The target is an HTH luxR-type domain-containing protein from Nitrospinota, possibly a single domain of it: MKWSEKLSPREIEVCGVLAVGNTDREISQILGISLYTVKTHLRNIYSKTEIKNRTSLAVEILKSKNTQKA

The starting binder is an antibody Fv with a heavy and a light chain: VH: QVQLQQSGPGLVKPSQTLSLTCGISGDSISNSKLSWNWLRQSPSRGLEWLGRTFYKSEFWNDYAVSMKSRITINPDTSRNQFSLQLNSVTPEDTAVYYCARTPAEPVPKLPGDFNVWGRGTLVTVSS VL: QSVLTQPPSASGTPGQRVTISCSGSSSDFGGFLINWYQQVPGKPPKLLIYYARFRRSGVSDRFSGSKSGTSASLAISGLQSEDEADYYCEAVDVFSYRPVFGGGTKLTVL

Modelled complex:
Amino acid sequence: MKWSEKLSPREIEVCGVLAVGNTDREISQILGISLYTVKTHLRNIYSKTEIKNRTSLAVEILKSKNTQKA
Amino acid sequence: QVQLQQSGPGLVKPSQTLSLTCGISGDSISNSKLSWNWLRQSPSRGLEWLGRTFYKSEFWNDYAVSMKSRITINPDTSRNQFSLQLNSVTPEDTAVYYCARTPAEPVPKLPGDFNVWGRGTLVTVSS
Amino acid sequence: QSVLTQPPSASGTPGQRVTISCSGSSSDFGGFLINWYQQVPGKPPKLLIYYARFRRSGVSDRFSGSKSGTSASLAISGLQSEDEADYYCEAVDVFSYRPVFGGGTKLTVL
């Protein structure tokens, strides 16, 4: 996935948990990291991917899914 | 209490279709917080996830890459159940088959019994 | 595809602490949520630990889990005879939500 090529392992985890609609605080709880650390990861993700916001990031992540209608 | 009740034949001939059904009590197959999975377990291959169905505005399927050409999972809302069909079976498909309810997506706190497994059904593929 | 590596067996005496490791075929576990299951022969797997560190409701606090960038571990303290079982790790890809399982570890209580 081109958007994820520069991301660290922790930044990748944040992206996956974010894409389903979790807030920063919920991401903090799921991954067991501080809210400050979550916000730092998000800032770095936006910078590295050049994606401007959470909604656009979620869209890019969803494009990489391979799910079919039943 | 949520329970998963498996049914289906335990003996299938090579090249035929393996068919199993998982009935759900205590929850709805349309519950969008959950996904409904088929897995199998054999001594030679261990635990394998085969695929799932889940409801998000409508039903979706997601299949293991290795199984994609042979597998179908069908949700049935009227009977509150879901089925597995695996085509063109060989003896390598002999395993204990499980259905399982798991979370559909990561959530910050899982309620107690989100993860529920059926008892398992041994399916032997033999002439 | 990716295979999770676990030691095929582990052992300990009652009261001891035992750890079971789980590692992926790649160099790190980034992008995976880690779960642990206990399986008694003849029964389905039972979830013990989810998200690497949280115990399922009703699971003894003798069970704990951890994850580093390269592996995950299940620890059992105060080992008891009823802990004798097979233990499986499961890695769930955060993007696809597809799981893969480790080969399992047979724990013997001596």

Residues are numbered sequentially along each chain, not by an antibody scheme. The light chain meets a helical face of the target that includes Trp3, Ile12, Glu13 and Gly16. Heavy CDR-H3 lies across target Val20, Asn22 and Glu26 to Ile30, while CDR-H2 runs beside the target's tail, Gln68 to Ala70. Every structure and outcome here is computed, and none is measured. Each variant is compared with the reference, the best design up to that point.

The first substitution is light Asp28Lys, in CDR-L1, where the aspartate packs against target Pro9. Affinity will probably stay put. The lysine touches target Ile12 instead, and light Tyr97 gains a hydrogen bond to the backbone of target Gly16. Neither residue forms a salt bridge, which may explain why reversing the charge matters little. The starting design remains the reference.

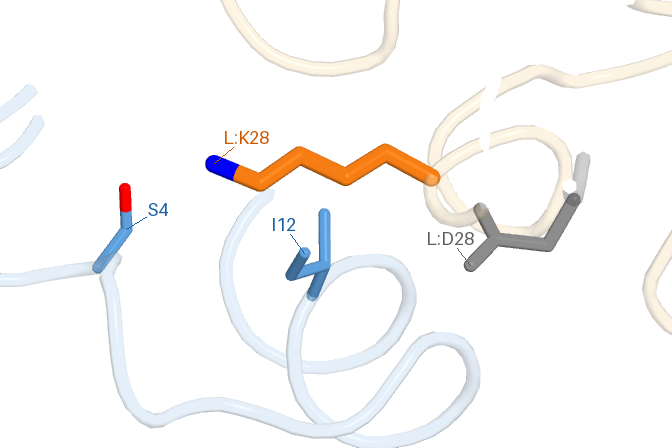
Light Asp28Lys near target Ser4 and Ile12, with the old binder laid onto the new pose, the old side chain gray, the new one orange and target residues blue. Here and below, any dashes link polar atoms that lie close in one sampled model; the text follows the consensus of the predictions, so the two can differ.

Light Phe95Leu changes a CDR-L3 ring that rests on target Met1, Trp3, Ile12, Cys15, Gly16 and Ile61. The predicted effect on binding is favorable. Leucine keeps Met1, Trp3 and Ile12 and adds a backbone hydrogen bond to target Lys65, while light Arg53 gains one to the backbone of target Ile30. A smaller hydrophobic side chain may let the loop settle more comfortably, despite touching less. This variant becomes the reference.

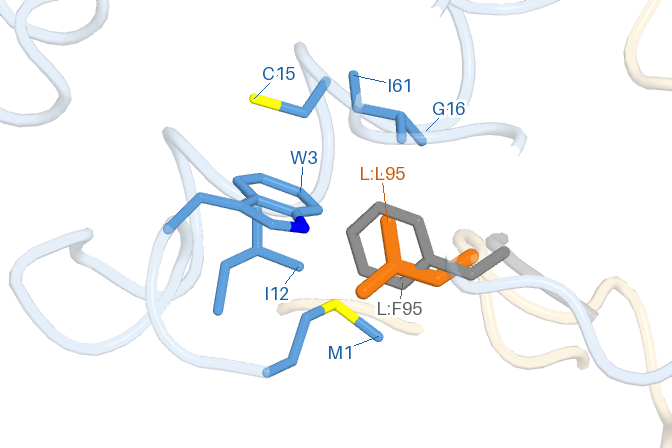
Light Phe95Leu with target Met1, Trp3, Ile12, Cys15, Gly16 and Ile61.

Next comes light Phe32Leu + Tyr51Leu + Leu95Ile. Phe32 grazes target Glu13, Tyr51 in CDR-L2 lies against target Ile30, and Leu95 holds the patch around target Trp3. This form is predicted to grip far less tightly. It cannot be placed on the target with confidence, so there are no new contacts to read. Losing two aromatic rings or moving the branch point at 95 could each disturb the fit, and all three substitutions are dropped.

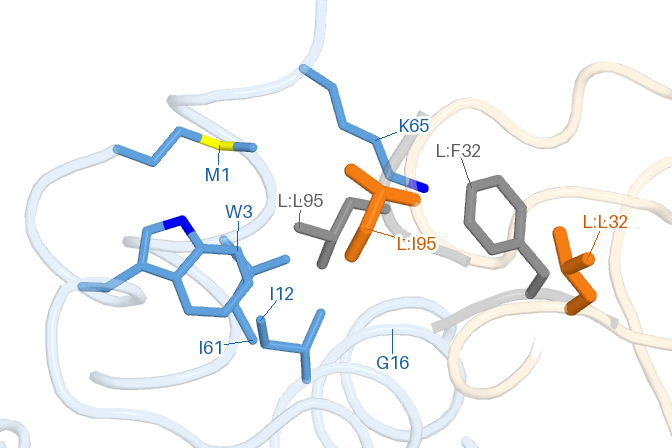
Light Leu95Ile and Phe32Leu with target Met1, Trp3, Ile12, Gly16, Ile61 and Lys65.

Light Tyr97Trp enlarges a CDR-L3 residue that has no steady contact with the target. The binder bearing it is predicted to perform like the reference. Tryptophan finds no partner either, so the extra bulk probably has little to act on. Light Arg53 loses its bond to target Ile30 and light Leu95 leaves target Met1, at no evident cost. Tyrosine stays.

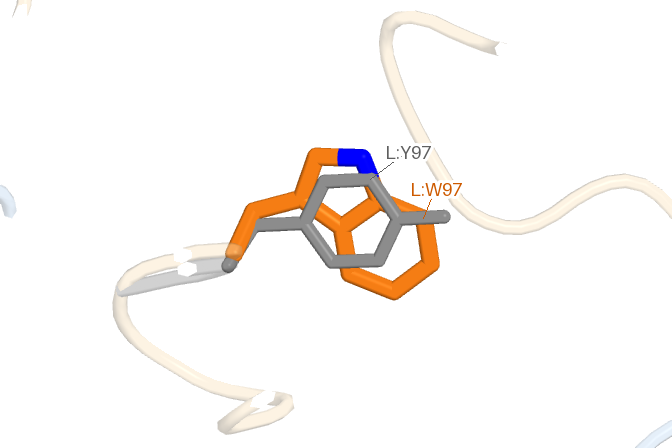
Light Tyr97Trp, with no target residue close enough to be drawn.

Light Leu33Val shortens a CDR-L1 side chain that only brushes target Ile30 and Leu31. Affinity is expected to fall sharply, and no reliable pose emerges. Such faint contacts do not explain so large an effect. Leucine may support the neighboring loops in a way that the shorter, β-branched valine cannot. The reference is unchanged.

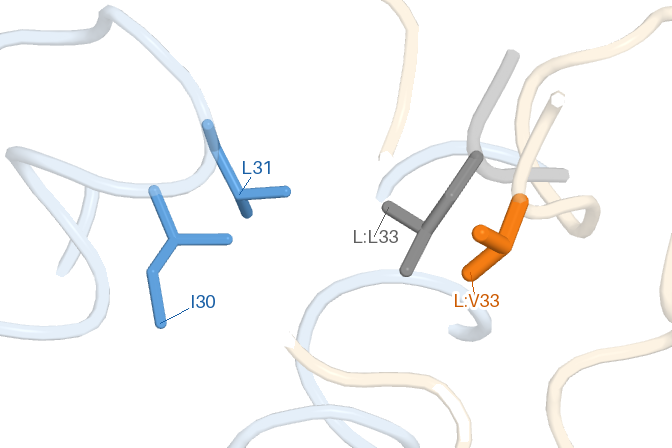
Light Leu33Val with target Ile30 and Leu31.

Heavy Pro106Phe + light Asp28Trp + light Gly31Phe brings in three aromatic rings. Pro106, in CDR-H3, sits against target Val17 and Val20 and makes a backbone hydrogen bond to target Asn22. Asp28 touches target Pro9, and the backbone of Gly31 bonds to target Glu13. The computed effect on binding is strongly unfavorable, and the binder's placement becomes uncertain. Crowding or distorted loops are plausible causes, since proline and glycine both shape the backbone, but no single substitution can be blamed. None is kept.

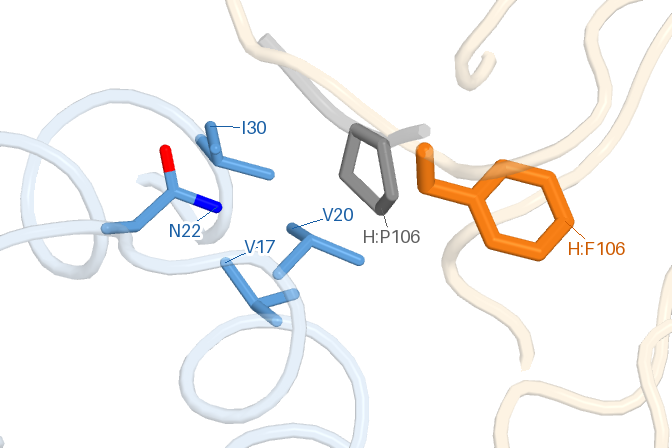
Heavy Pro106Phe with target Val17, Val20, Asn22 and Ile30.

Heavy Phe59Leu falls in CDR-H2, where the phenylalanine forms a backbone-to-backbone hydrogen bond with target Ala70. The leucine form is predicted to grip more tightly. That bond survives, heavy Trp60 now also packs against target Thr67, and light Asp28 lets go of target Pro9. The ring is not needed for a backbone bond, and removing it may help the tail lie along the loop. This variant becomes the reference.

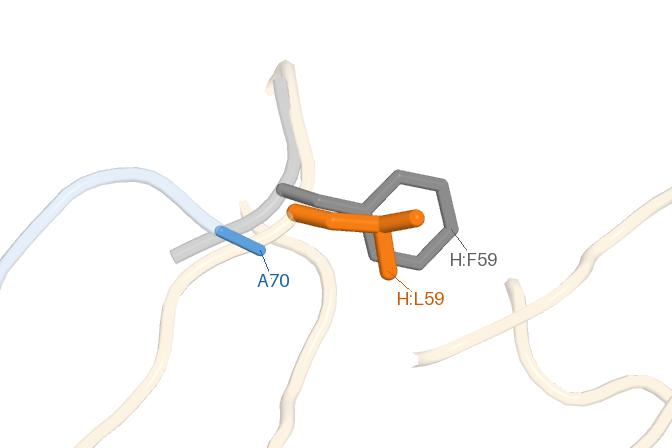
Heavy Phe59Leu with target Ala70.

In heavy Phe54Tyr + heavy Asn115His + light Phe54Leu, the heavy phenylalanine starts out against target Thr67, the light one skims target Gln29 and Ile30, and Asn115 has no steady contact. The binder bearing all three is predicted to outperform the reference. None of the new residues touches the target steadily, but heavy Pro106 gains contact with target Ile30. The benefit may come indirectly from how CDR-H3 sits, and it cannot be assigned to one substitution. All three enter the reference.

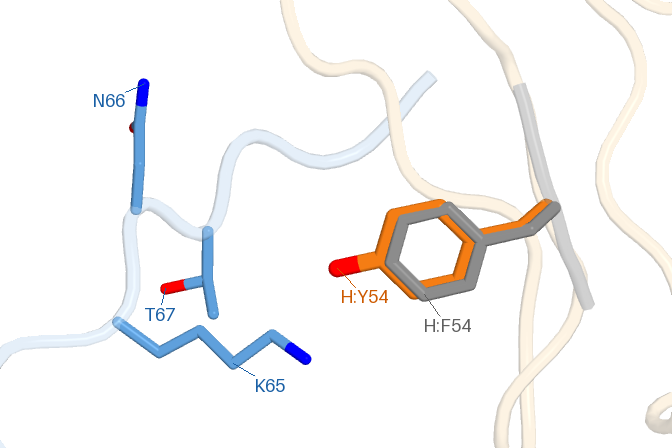
Heavy Phe54Tyr with target Lys65, Asn66 and Thr67.

Light Leu95Phe restores the original ring where leucine now packs against target Trp3 and Ile12. Affinity will probably decrease. Phenylalanine again reaches target Met1, Cys15, Gly16 and Ile61 as well, but heavy Pro106 loses target Val17. The ring may gain its local contacts at the expense of the fit elsewhere. Leucine is thus favored over phenylalanine in two backgrounds, and it stays.

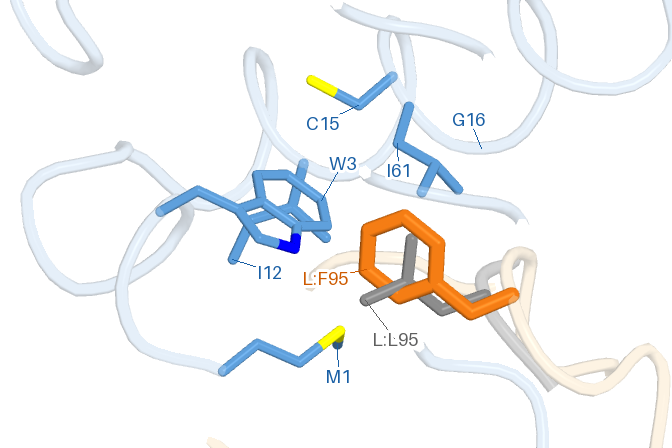
Light Leu95Phe with target Met1, Trp3, Ile12, Cys15, Gly16 and Ile61.

Light Phe29Ile alters a CDR-L1 residue with no lasting target contact. The predicted effect on binding is essentially nil. Isoleucine also stays clear of the target, and light Lys67 comes close to the like-charged target Arg10. Either hydrophobic side chain appears to serve here, and the reference keeps phenylalanine.

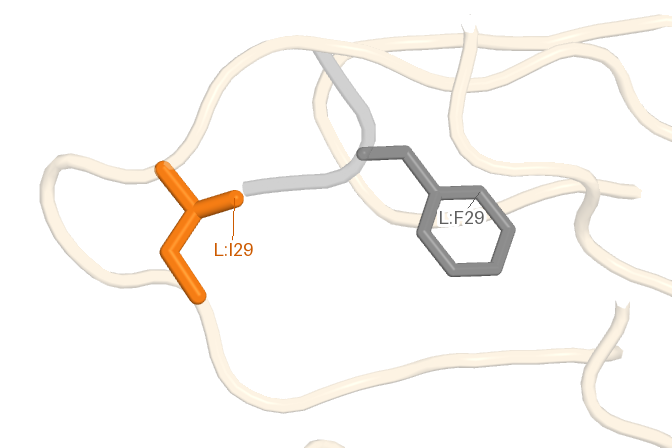
Light Phe29Ile, with the old binder laid onto the new pose and no target residue near enough to be drawn.

Light Leu33Phe puts a ring in place of the leucine that brushes target Ile30 and Leu31. This form is predicted to hold the target far less tightly. The ring packs against target Gly16 and Val17, while heavy Pro106 loses target Val17 and Ile30 and its hydrogen bond to Asn22. Phenylalanine seems to displace CDR-H3. Together with the valine result, this suggests a space closely matched to leucine, which is retained.

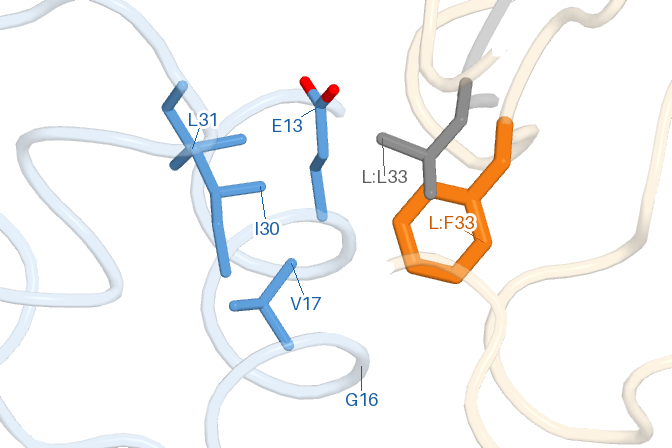
Light Leu33Phe with target Glu13, Gly16, Val17, Ile30 and Leu31.

Heavy Leu110Ile changes the branching of a CDR-H3 residue that has no steady contact with the target. The binder bearing it is expected to outperform the reference. Isoleucine makes no steady contact either, and the only addition is light Lys67 nearing target Arg10, a like-charge pairing. The contacts do not explain the gain, though β-branching might steady the loop. This variant becomes the reference.

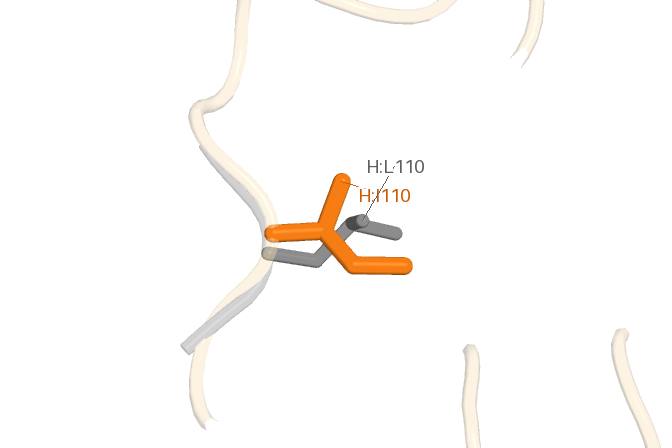
Heavy Leu110Ile, with no target residue in drawing range.

Heavy Thr53Ser removes a methyl group from a CDR-H2 residue that does not steadily touch the target. Affinity is expected to stay about the same. Serine makes no new contact and preserves the small, polar character of the position, which is probably enough. Threonine stays.

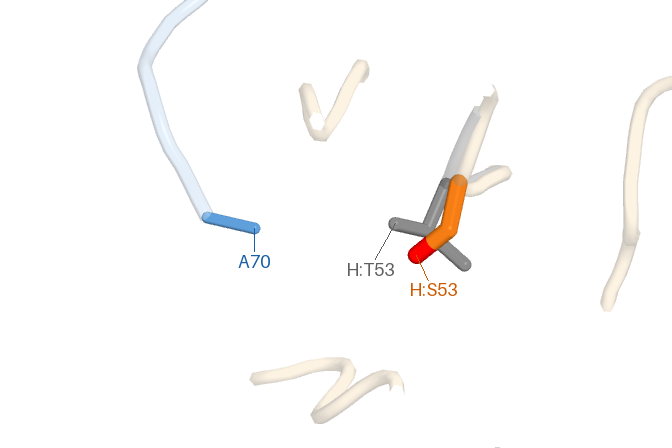
Heavy Thr53Ser with target Ala70.

Heavy Glu58Phe replaces a CDR-H2 glutamate that both packs against target Lys69 and forms a salt bridge with it. The computed effect on binding is about neutral. Phenylalanine keeps the packing and gives up the salt bridge. The charge pair may be worth little on an exposed tail, or the ring's contact with the lysine may compensate. The reference keeps glutamate.

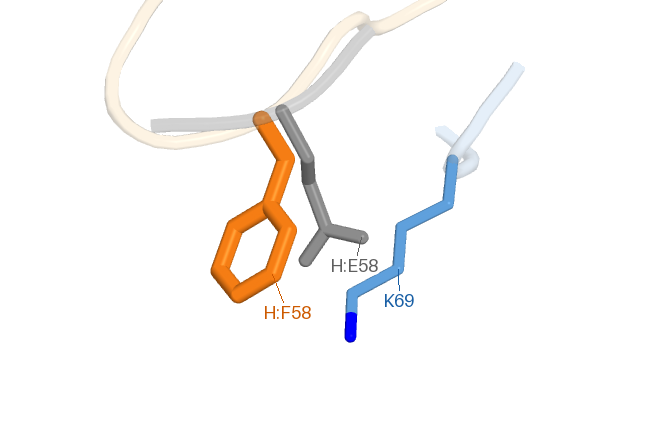
Heavy Glu58Phe with target Lys69.

Light Arg53Gly removes a CDR-L2 side chain that hydrogen-bonds to the backbone of target Gln29 and Ile30. The glycine form is predicted to grip less tightly. It has no steady target contact, and heavy Pro106 also loses target Val20. Arginine probably anchors this edge by reaching the carbonyls at the end of the target helix, although glycine may also loosen the loop. Arginine stays.

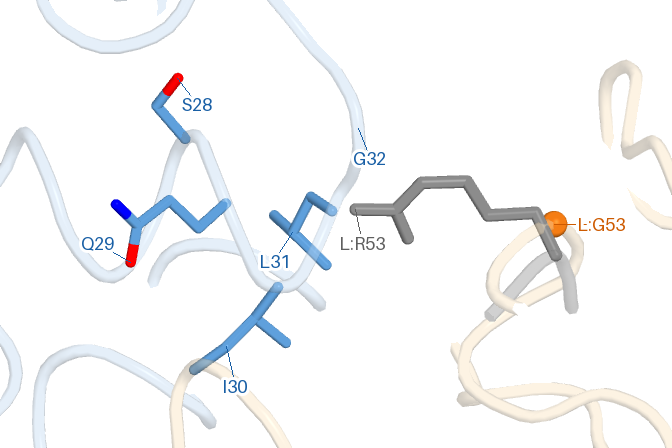
Light Arg53Gly with target Ser28, Gln29, Ile30, Leu31 and Gly32.

The best design overall carries heavy Phe54Tyr + Phe59Leu + Leu110Ile + Asn115His and light Phe54Leu + Phe95Leu. It is predicted to bind far better than the start, with a confidently modelled interface.

Its sequence is: VH: QVQLQQSGPGLVKPSQTLSLTCGISGDSISNSKLSWNWLRQSPSRGLEWLGRTYYKSELWNDYAVSMKSRITINPDTSRNQFSLQLNSVTPEDTAVYYCARTPAEPVPKIPGDFHVWGRGTLVTVSS VL: QSVLTQPPSASGTPGQRVTISCSGSSSDFGGFLINWYQQVPGKPPKLLIYYARLRRSGVSDRFSGSKSGTSASLAISGLQSEDEADYYCEAVDVLSYRPVFGGGTKLTVL

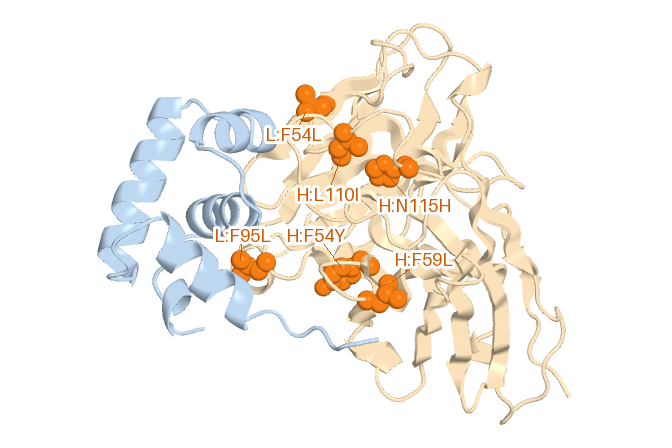
The whole final complex, with the target pale blue, the binder pale orange and side chains that differ from the start as orange spheres.

On the helical face, the predictions favor moderately sized hydrophobic side chains: leucine at light 95 against target Trp3 and Ile12, and leucine at light 33 beside target Ile30 and Leu31. Heavy Pro106 covers target Val17, Val20 and Ile30 and bonds to Asn22, and it loses contacts in every weaker variant that has a dependable pose. Light Arg53 supplies a long hydrogen-bond donor for the backbone of target Gln29 and Ile30. Light Tyr51 on target Ile30 and the salt bridge from light Lys67 to target Glu13 also belong to the interface, though neither is tested alone.

The target's tail is held by backbone hydrogen bonds from heavy Leu59 and Asn61 and by packing from heavy Trp60. Here the predictions favor leucine over phenylalanine at heavy 59 and do not require a charge at heavy 58. Away from direct contact, they favor isoleucine at heavy 110. They argue against phenylalanine at light 33 or 95, valine at light 33, glycine at light 53, and adding several bulky rings at once where the loops approach the target closely.